# Reshaping a minibinder against BamD

The surface this binder covers has two parts: a patch of helices bearing aromatic and charged side chains, and a long, largely hydrophobic stretch near the C-terminus. It belongs to the gammaproteobacterial outer membrane protein assembly factor BamD. Every structure and binding outcome here is computed rather than measured.

Target: MPSFFHKLAFILCLSLFIQACSMFNKETKEDEYVGWTVEQFITASKQDLEDEKYKKAIVLLEQLDSRYPFGEHSAQTQLDLTYAYYKNGDAEAALASADRFIKTHPRNPDIDYAYYLKALVNFNRELGFFERFVPSDTTQRDTLFTQTSYLNFEELLRRFPNSQYVPDVKQRMIYLKNALARHELHIARFYMDREAYVAAANRSNYILQHYQGTPAVPYALEIQIKAYKILALQGLVDDSTEVYNYNYPDGPVLPEADSSDVVVVPFIWSLFAFDK

Starting 71-residue binder: RKKTKEEIKEIFKKIMEFLLEILKNYKIVEMFLGNGIILYVTKKGIYFEKNGKYYFGKNEEEALEILLKLL

Computed backbone of the complex, before any changes:
């Protein structure tokens, strides 16, 4: 008799406990969005994106994806999430969302946009806007995001040579190439300051080989000429000087600067029509 | 909607005021404006880059004229 009542009491207790957990979970998760349709989520999130309310848009888009994980809206919801994460500064979430879209929607006609957003996330991580305005000695910067962004844009050009994003990608790649060349120039100047003239000349030659057309090139040539003079390598001095005078008869276009002399301000200006 | 020349002028003036303050601690301040335009603010003047070509304005007024042509 006792074993029967214990089993019955246990089963009744367990069923009440299960019921209570379900009630608590349901109530805490759904107070605001109970009864919302796909159309309501899309409309509200679109409005929040247009109003630049990215945190609010993310909440709505995550709710949409959670409540309605399948359907014609799924691909667009993930692209909108990727964009919203990007604009909100949630770089890791944006990269993960872009990678998820590329994996799950590889034949979607907007696949180039996912690749573009991925590259932009790393591009804007390089731009680290507010940290760069603090007066501090950050003369040697990690180029990881600069290199990663360049490779992402290069992949986009290779995979989607006819994408609407190609003109913007090419422009951003010019910027990134210039930034990488300035970093190499900083290293070459460091070697000159340390009287490592062979290393400085070699680093300058690397700029000439890999960063042609950048503003760093004439200054790399000047470093190389100076190093060859100190090393008493007059033949190389003459050759490098001839290259300099032929290519830069009017001198450098931009003022001399390396990566420690330059700060980049993120684009925060929506008044130009290019965003359409 | 496309912005008017006066709207662009006012916004550019505010951006330049901001960038010139930053320039106090650097040799070059760069801003990616979109539409393929990179702005370089230096102590020698203001440069724009579009399609690998450089344009120089010695002051804010010349720079604005260049910007309006590049947009």
């Amino acid at each position: 008799m006792p074993s029967f009542f214990h089993k019955l009491a246990f089963i009744l207790c367990l069923s009440l406990f299960i019921q209570a957990c379900s009630m608590f979970n349901k109530e805490t998760k759904e107070d605001e969005y109970v009864g919302w349709t796909v159309e309501q989520f899309i409309t509200a999130s679109k409005q929040d994106l247009e109003d630049e309310k990215y945190k609010k848009a993310i909440v709505l888009l995550e709710q949409l994806d959670s409540r309605y994980p399948f359907g014609e809206h799924s691909a667009q919801t993930q692209l909108d999430l990727t964009y919203a994460y990007y604009k909100n500064g949630d770089a890791e979430a944006a990269l993960a969302s872009a990678d998820r879209f590329i994996k799950t929607h590889p034949r979607n006609p907007d696949i180039d946009y996912a690749y573009y957003l991925k590259a932009l996330v790393n591009f804007n991580r390089e731009l680290g806007f507010f940290e760069r305005f603090v007066p501090s000695d950050t003369t040697q910067r990690d180029t990881l995001f600069t290199q990663t962004s360049y490779l992402n844009f290069e992949e986009l050009l290779r995979r989607f040579p006819n994408s609407q994003y190609v003109p913007d990608v090419k422009q951003r790649m010019i910027y990134l190439k210039n930034a990488l060349a300035r970093h190499e120039l900083h290293i070459a100047r460091f070697y000159m300051d340390r009287e490592a003239y062979v290393a400085a000349a070699n680093r300058s030659n690397y700029i000439l080989q890999h960063y042609q057309g950048t503003p760093a090139v004439p200054y790399a040539l000047e470093i190389q000429i100076k190093a060859y003079k100190i090393l008493a390598l007059q033949g190389l001095v003459d050759d490098s000087t001839e290259v300099y005078n032929y290519n830069y008869p009017d001198g450098p276009v931009l003022p001399e600067a390396d990566s420690s002399d330059v700060v980049v301000v993120p684009f925060i200006w929506s008044l130009f029509a290019f965003d359409k | 909607r496309k912005k008017t020349k006066e709207e662009i002028k006012e916004i550019f003036k505010k951006i330049m005021e901001f960038l010139l303050e930053i320039l106090k601690n650097y040799k070059i301040v760069e801003m990616f404006l979109g539409n393929g335009i990179i702005l370089y603010v230096t102590k020698k003047g203001i440069y724009f880059e579009k399609n690998g070509k450089y344009y120089f304005g010695k002051n804010e007024e010349e720079a604005l004229e260049i910007l309006l042509k590049l947009l």

Each round makes swaps in the parent sequence, the best binder so far, and compares the result with it.

## K3P and I28M

Do K3P and I28M carry a binding penalty? None is predicted, and no bonus either. Binder loop position 3 trades target L271 for F274. Position 28, also in a loop, keeps its contacts with A257 and V262 and its backbone hydrogen bonds to D261 and V263. Neither swap is kept.

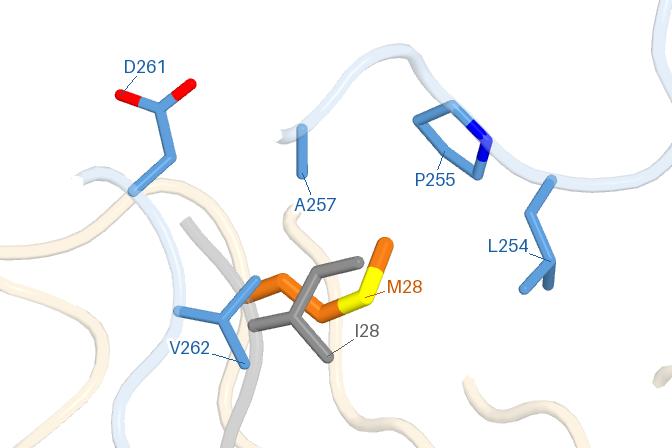
I28M beside target P255, A257 and V262, with the old side chain gray, the new one orange and target residues blue. Only one of the repeated predictions is pictured each time, with dashes for its possible hydrogen bonds; the discussion ignores those that don't recur across predictions.

## I28M and M31Q

Is I28M with M31Q an upgrade or a downgrade? A predicted upgrade. M28 now also reaches target P255. On the binder's first strand, M31 only rests against target V265, whereas Q31 also hydrogen-bonds to its backbone and meets W269. An amide may suit this exposed backbone, though the pairing leaves credit uncertain. Both swaps enter the parent sequence.

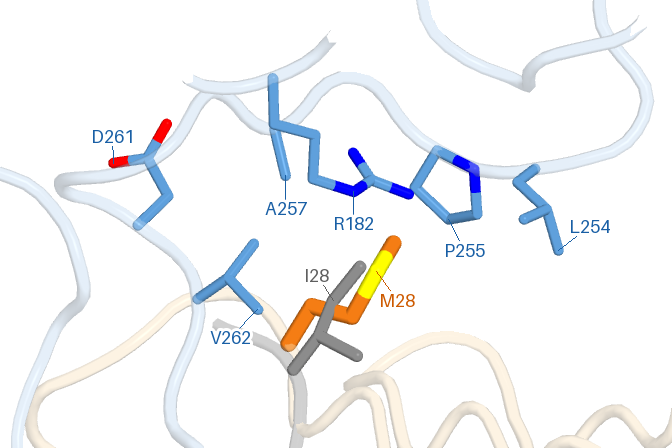
I28M near target P255, A257 and V262.

## F18Y and F32Y

If the parent sequence acquires F18Y and F32Y, which way does binding move? Upward, the prediction says. In the binder's first helix, position 18 moves from target P135 to V265 and F267. On the first strand, Y32 keeps phenylalanine's contacts with target F123, Q171, R172 and Y175, and adds a hydrogen bond to D168. Its hydroxyl plausibly helps anchor the ring, but either swap could contribute. Both are carried forward.

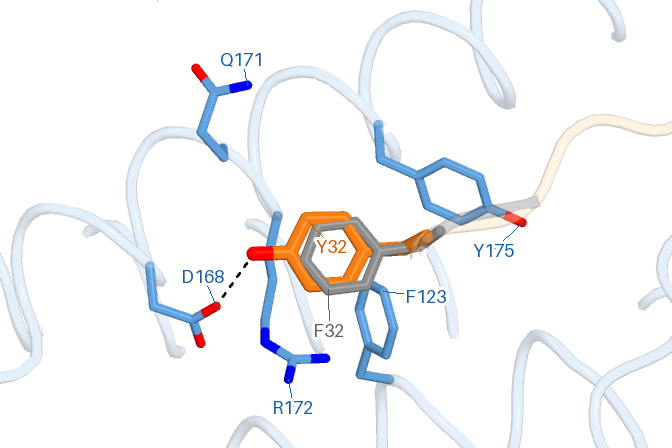
F32Y among target F123, D168, Q171, R172 and Y175.

## M16F and Y32Q

Do M16F and Y32Q improve affinity? No, predicted affinity drops sharply. Binder helix position 16 has no lasting target contact before or after. Q32 keeps target Y175 and gains W269 but gives up F123, D168, Q171 and R172. The missing ring is the likelier cause, although it is not tested alone. The parent sequence stays.

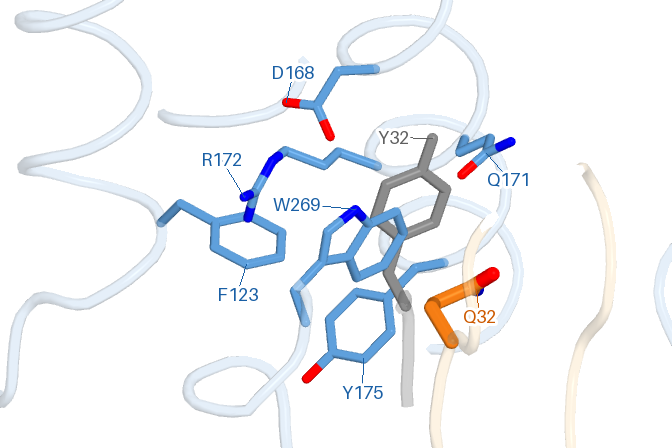
Y32Q with target F123, D168, Y175 and W269.

## Q31M and L71P

Does adding Q31M and L71P make a better binder? No, a much poorer one is predicted. M31 lies against target V265 and F267, losing glutamine's hydrogen bond and its W269 contact. At the binder's tip, proline abandons leucine's contact with target F274. Either loss could matter, and both swaps are dropped.

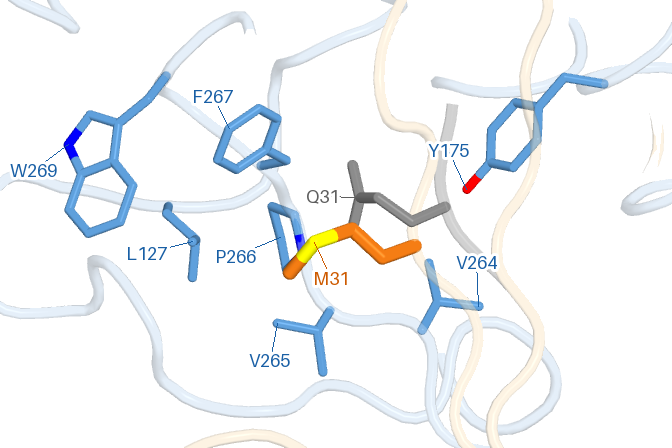
Q31M near target V265, F267 and W269.

## I15K

Would I15K hurt binding? Yes, it is predicted to hurt. In the binder's first helix, I15 nestles against target I268 and F272. Lysine keeps both, adds W269 and hydrogen-bonds to the I268 backbone, yet that probably cannot repay placing a charge among hydrophobic groups. Isoleucine stays.

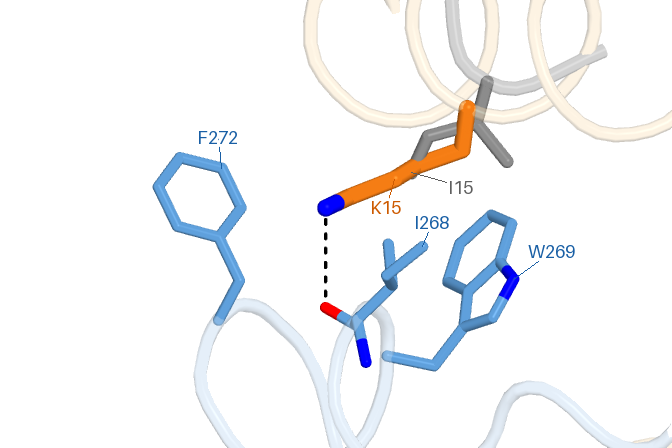
I15K beside target I268, W269 and F272.

## E30M

Any binding penalty from E30M? None is expected, nor any bonus. On the binder's first strand, E30 forms a salt bridge with target R182. Methionine loses it, keeps Y175 and adds A179, suggesting that nonpolar contact can stand in for the charge pair. The parent sequence is unchanged.

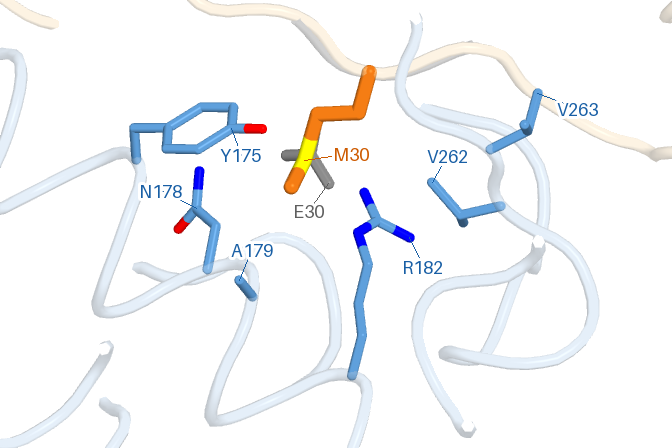
E30M near target Y175, A179 and R182.

## I15Q

Is I15Q an upgrade or a downgrade? A large predicted downgrade. Glutamine leaves target I268 and F272 for F267 and W269, and binder I11 also loses F272. This hydrophobic patch seems to reject even an uncharged polar group, and the swap is discarded.

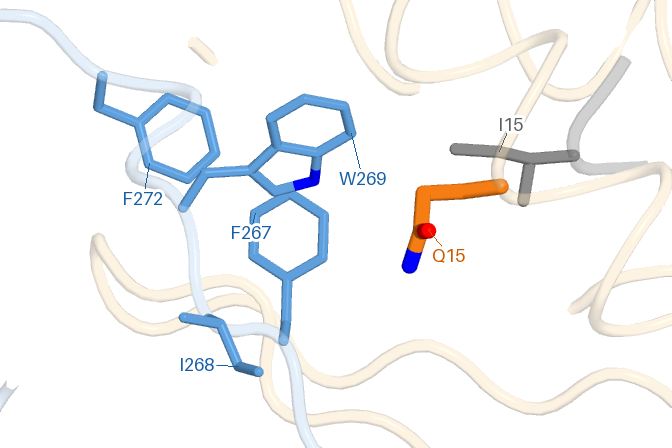
I15Q with target F267, I268, W269 and F272.

## Q31R

Where would Q31R send binding? Probably nowhere; the prediction stays flat. Arginine loses the hydrogen bond to target V265 but still lies against W269, so the tryptophan contact may matter more than that bond. Q31 remains.

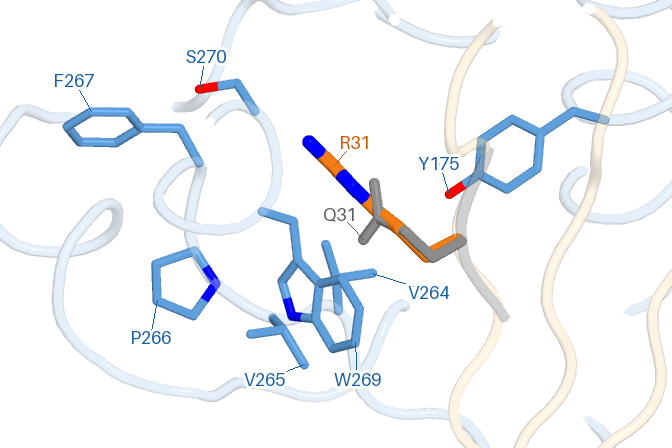
Q31R near target V265 and W269.

## I22E and Y26N

Do I22E and Y26N raise affinity? No, predicted affinity is steady. Binder helix position 22 gives up target P135 and only grazes V263. In the following loop, asparagine keeps V263 but loses tyrosine's contacts with D137 and D261. Those contacts appear dispensable in this pairing, which is not kept.

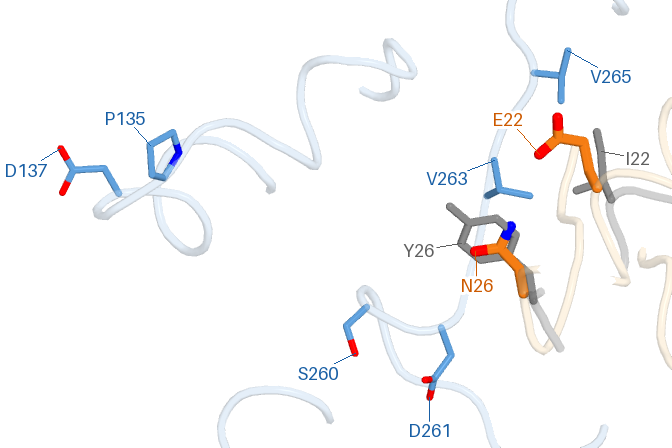
I22E and Y26N near target P135, D137, D261 and V263.

## Y26H

Is the Y26H version a better binder? No, it is predicted to be far poorer. Histidine retains only target V263, and binder M28 loses P255 and A257. Asparagine shed the same contacts at position 26 without evident cost, so those losses alone do not explain the drop. Y26 stays.

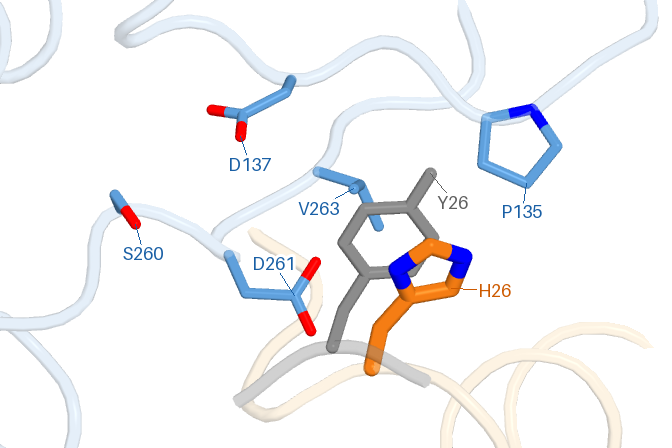
Y26H near target D137, D261 and V263.

## I15L and M28I

Would I15L with M28I hurt? Yes, badly, according to the prediction. Leucine keeps target F272 but loses I268, while binder position 28 holds the same contacts. That points tentatively to side-chain shape at position 15. Neither swap is kept.

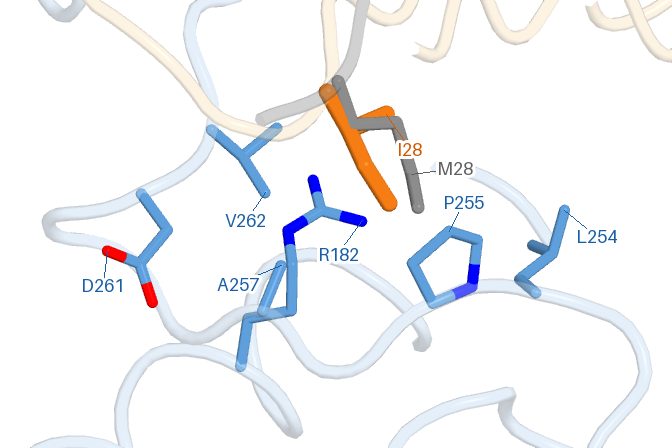
M28I beside target P255, A257 and D261.

## Q31Y

Is there a binding penalty for Q31Y? Yes, a heavy predicted one. Tyrosine touches target V265 but loses the hydrogen bond and W269, and binder I15 loses I268. Like methionine, it misses the tryptophan that glutamine and arginine reach, which may explain the drop. Q31 is retained.

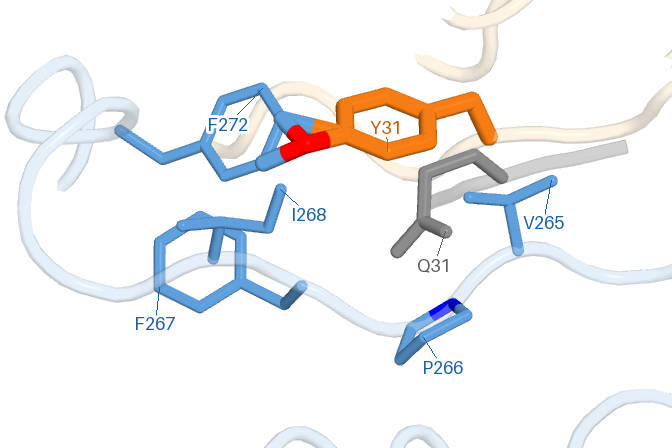
Q31Y near target V265, I268 and F272, with the old binder laid onto the new pose.

## Y32M and E49H

Is Y32M with E49H an upgrade or a downgrade? A steep predicted downgrade. M32 keeps only target Y175. On the binder's third strand, position 49 trades a hydrogen bond to target Q171 for contacts with T214 and P215, and the binder shifts position. Removing the ring again accompanies a large loss, though E49H may share the blame. Both are dropped.

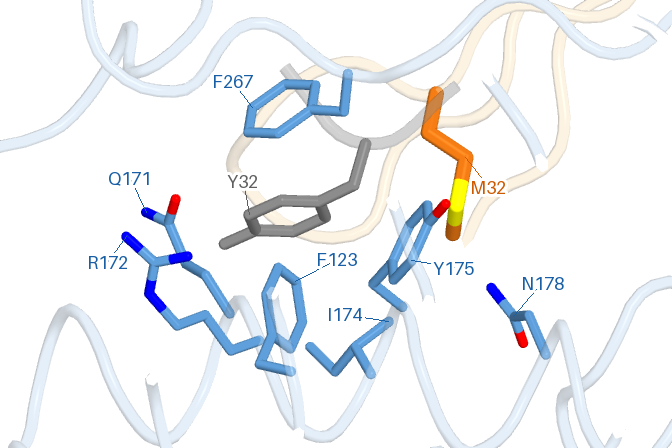
Y32M with target F123, Q171, R172 and Y175.

## M28I

Which way does binding move with M28I alone? It stays about level in the prediction. Isoleucine preserves the contacts with target P255 and A257 and both backbone hydrogen bonds. This suggests that I15L drove the loss when paired with it, and that M31Q drove the earlier gain. M28 remains.

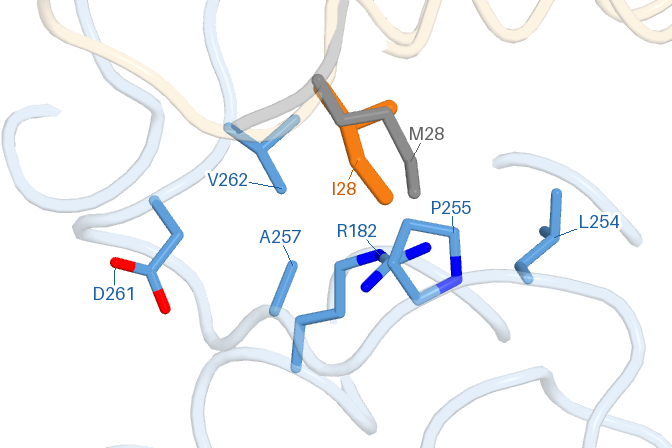
M28I near target P255, A257 and V262.

## E30K

Does E30K improve affinity? No, predicted affinity falls steeply. No reliable bound arrangement emerges, so there are no new contacts to read. Lysine would put a positive charge where glutamate pairs with target R182, making repulsion a reasonable guess. The swap is discarded.

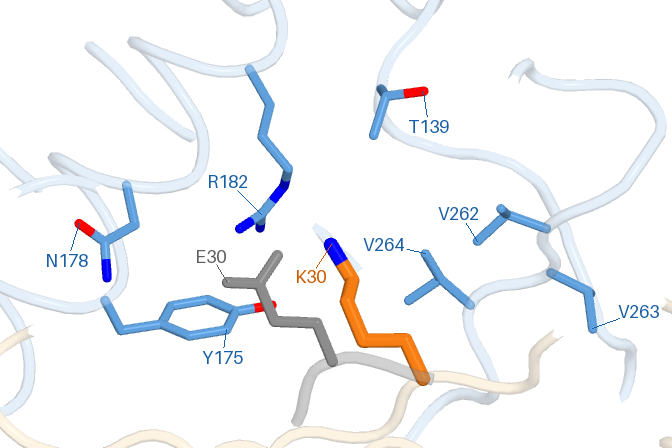
E30K near target Y175 and R182.

## E30P

Does E30P make a better binder? Yes, it is predicted to be the better binder. Proline rests against target R182 and V262, giving up the salt bridge, the Y175 contacts and the backbone bond to V263. Binder Q31 also loses its hydrogen bond. The contacts do not readily explain the gain; proline may stiffen the strand in a favorable shape. The swap is kept.

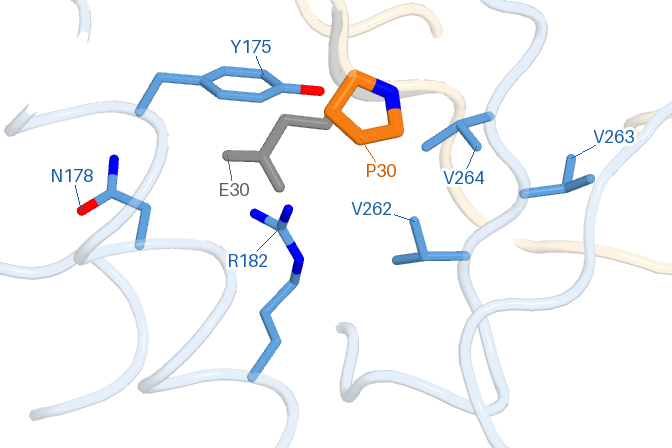
E30P beside target R182, V262 and V263.

## The resulting binder

The best design carries F18Y, I28M, E30P, M31Q and F32Y. It is predicted to bind far better than the starting binder, with a confidently modelled interface.

Final sequence: RKKTKEEIKEIFKKIMEYLLEILKNYKMVPQYLGNGIILYVTKKGIYFEKNGKYYFGKNEEEALEILLKLL

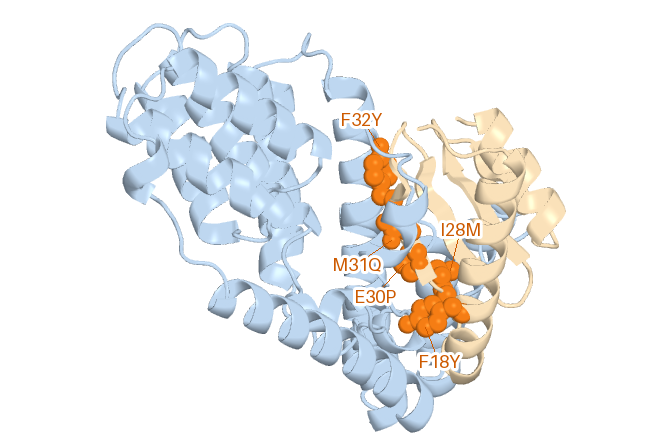
The final complex, with the target pale blue, the binder pale orange and the changed side chains as orange spheres.

## What BamD wants from a binder

Against the target's helices, the predictions favor tyrosine at binder position 32, with its ring among F123, Q171, R172 and Y175 and its hydroxyl reaching D168. Both variants that remove the ring fare much worse, though each carries a second swap.

Against the C-terminal stretch, they favor isoleucine at binder position 15, facing target I268, W269 and F272. Lysine, glutamine and probably leucine are best avoided there. Position 31 suits glutamine or arginine lying against target W269, rather than tyrosine or, less certainly, methionine.

Binder positions 27 and 28 pair their backbone with target D261 and V263, and either methionine or isoleucine serves at 28. Position 26 disfavors histidine. At position 30, beside target R182, the predictions favor proline, tolerate glutamate or methionine, and argue strongly against lysine.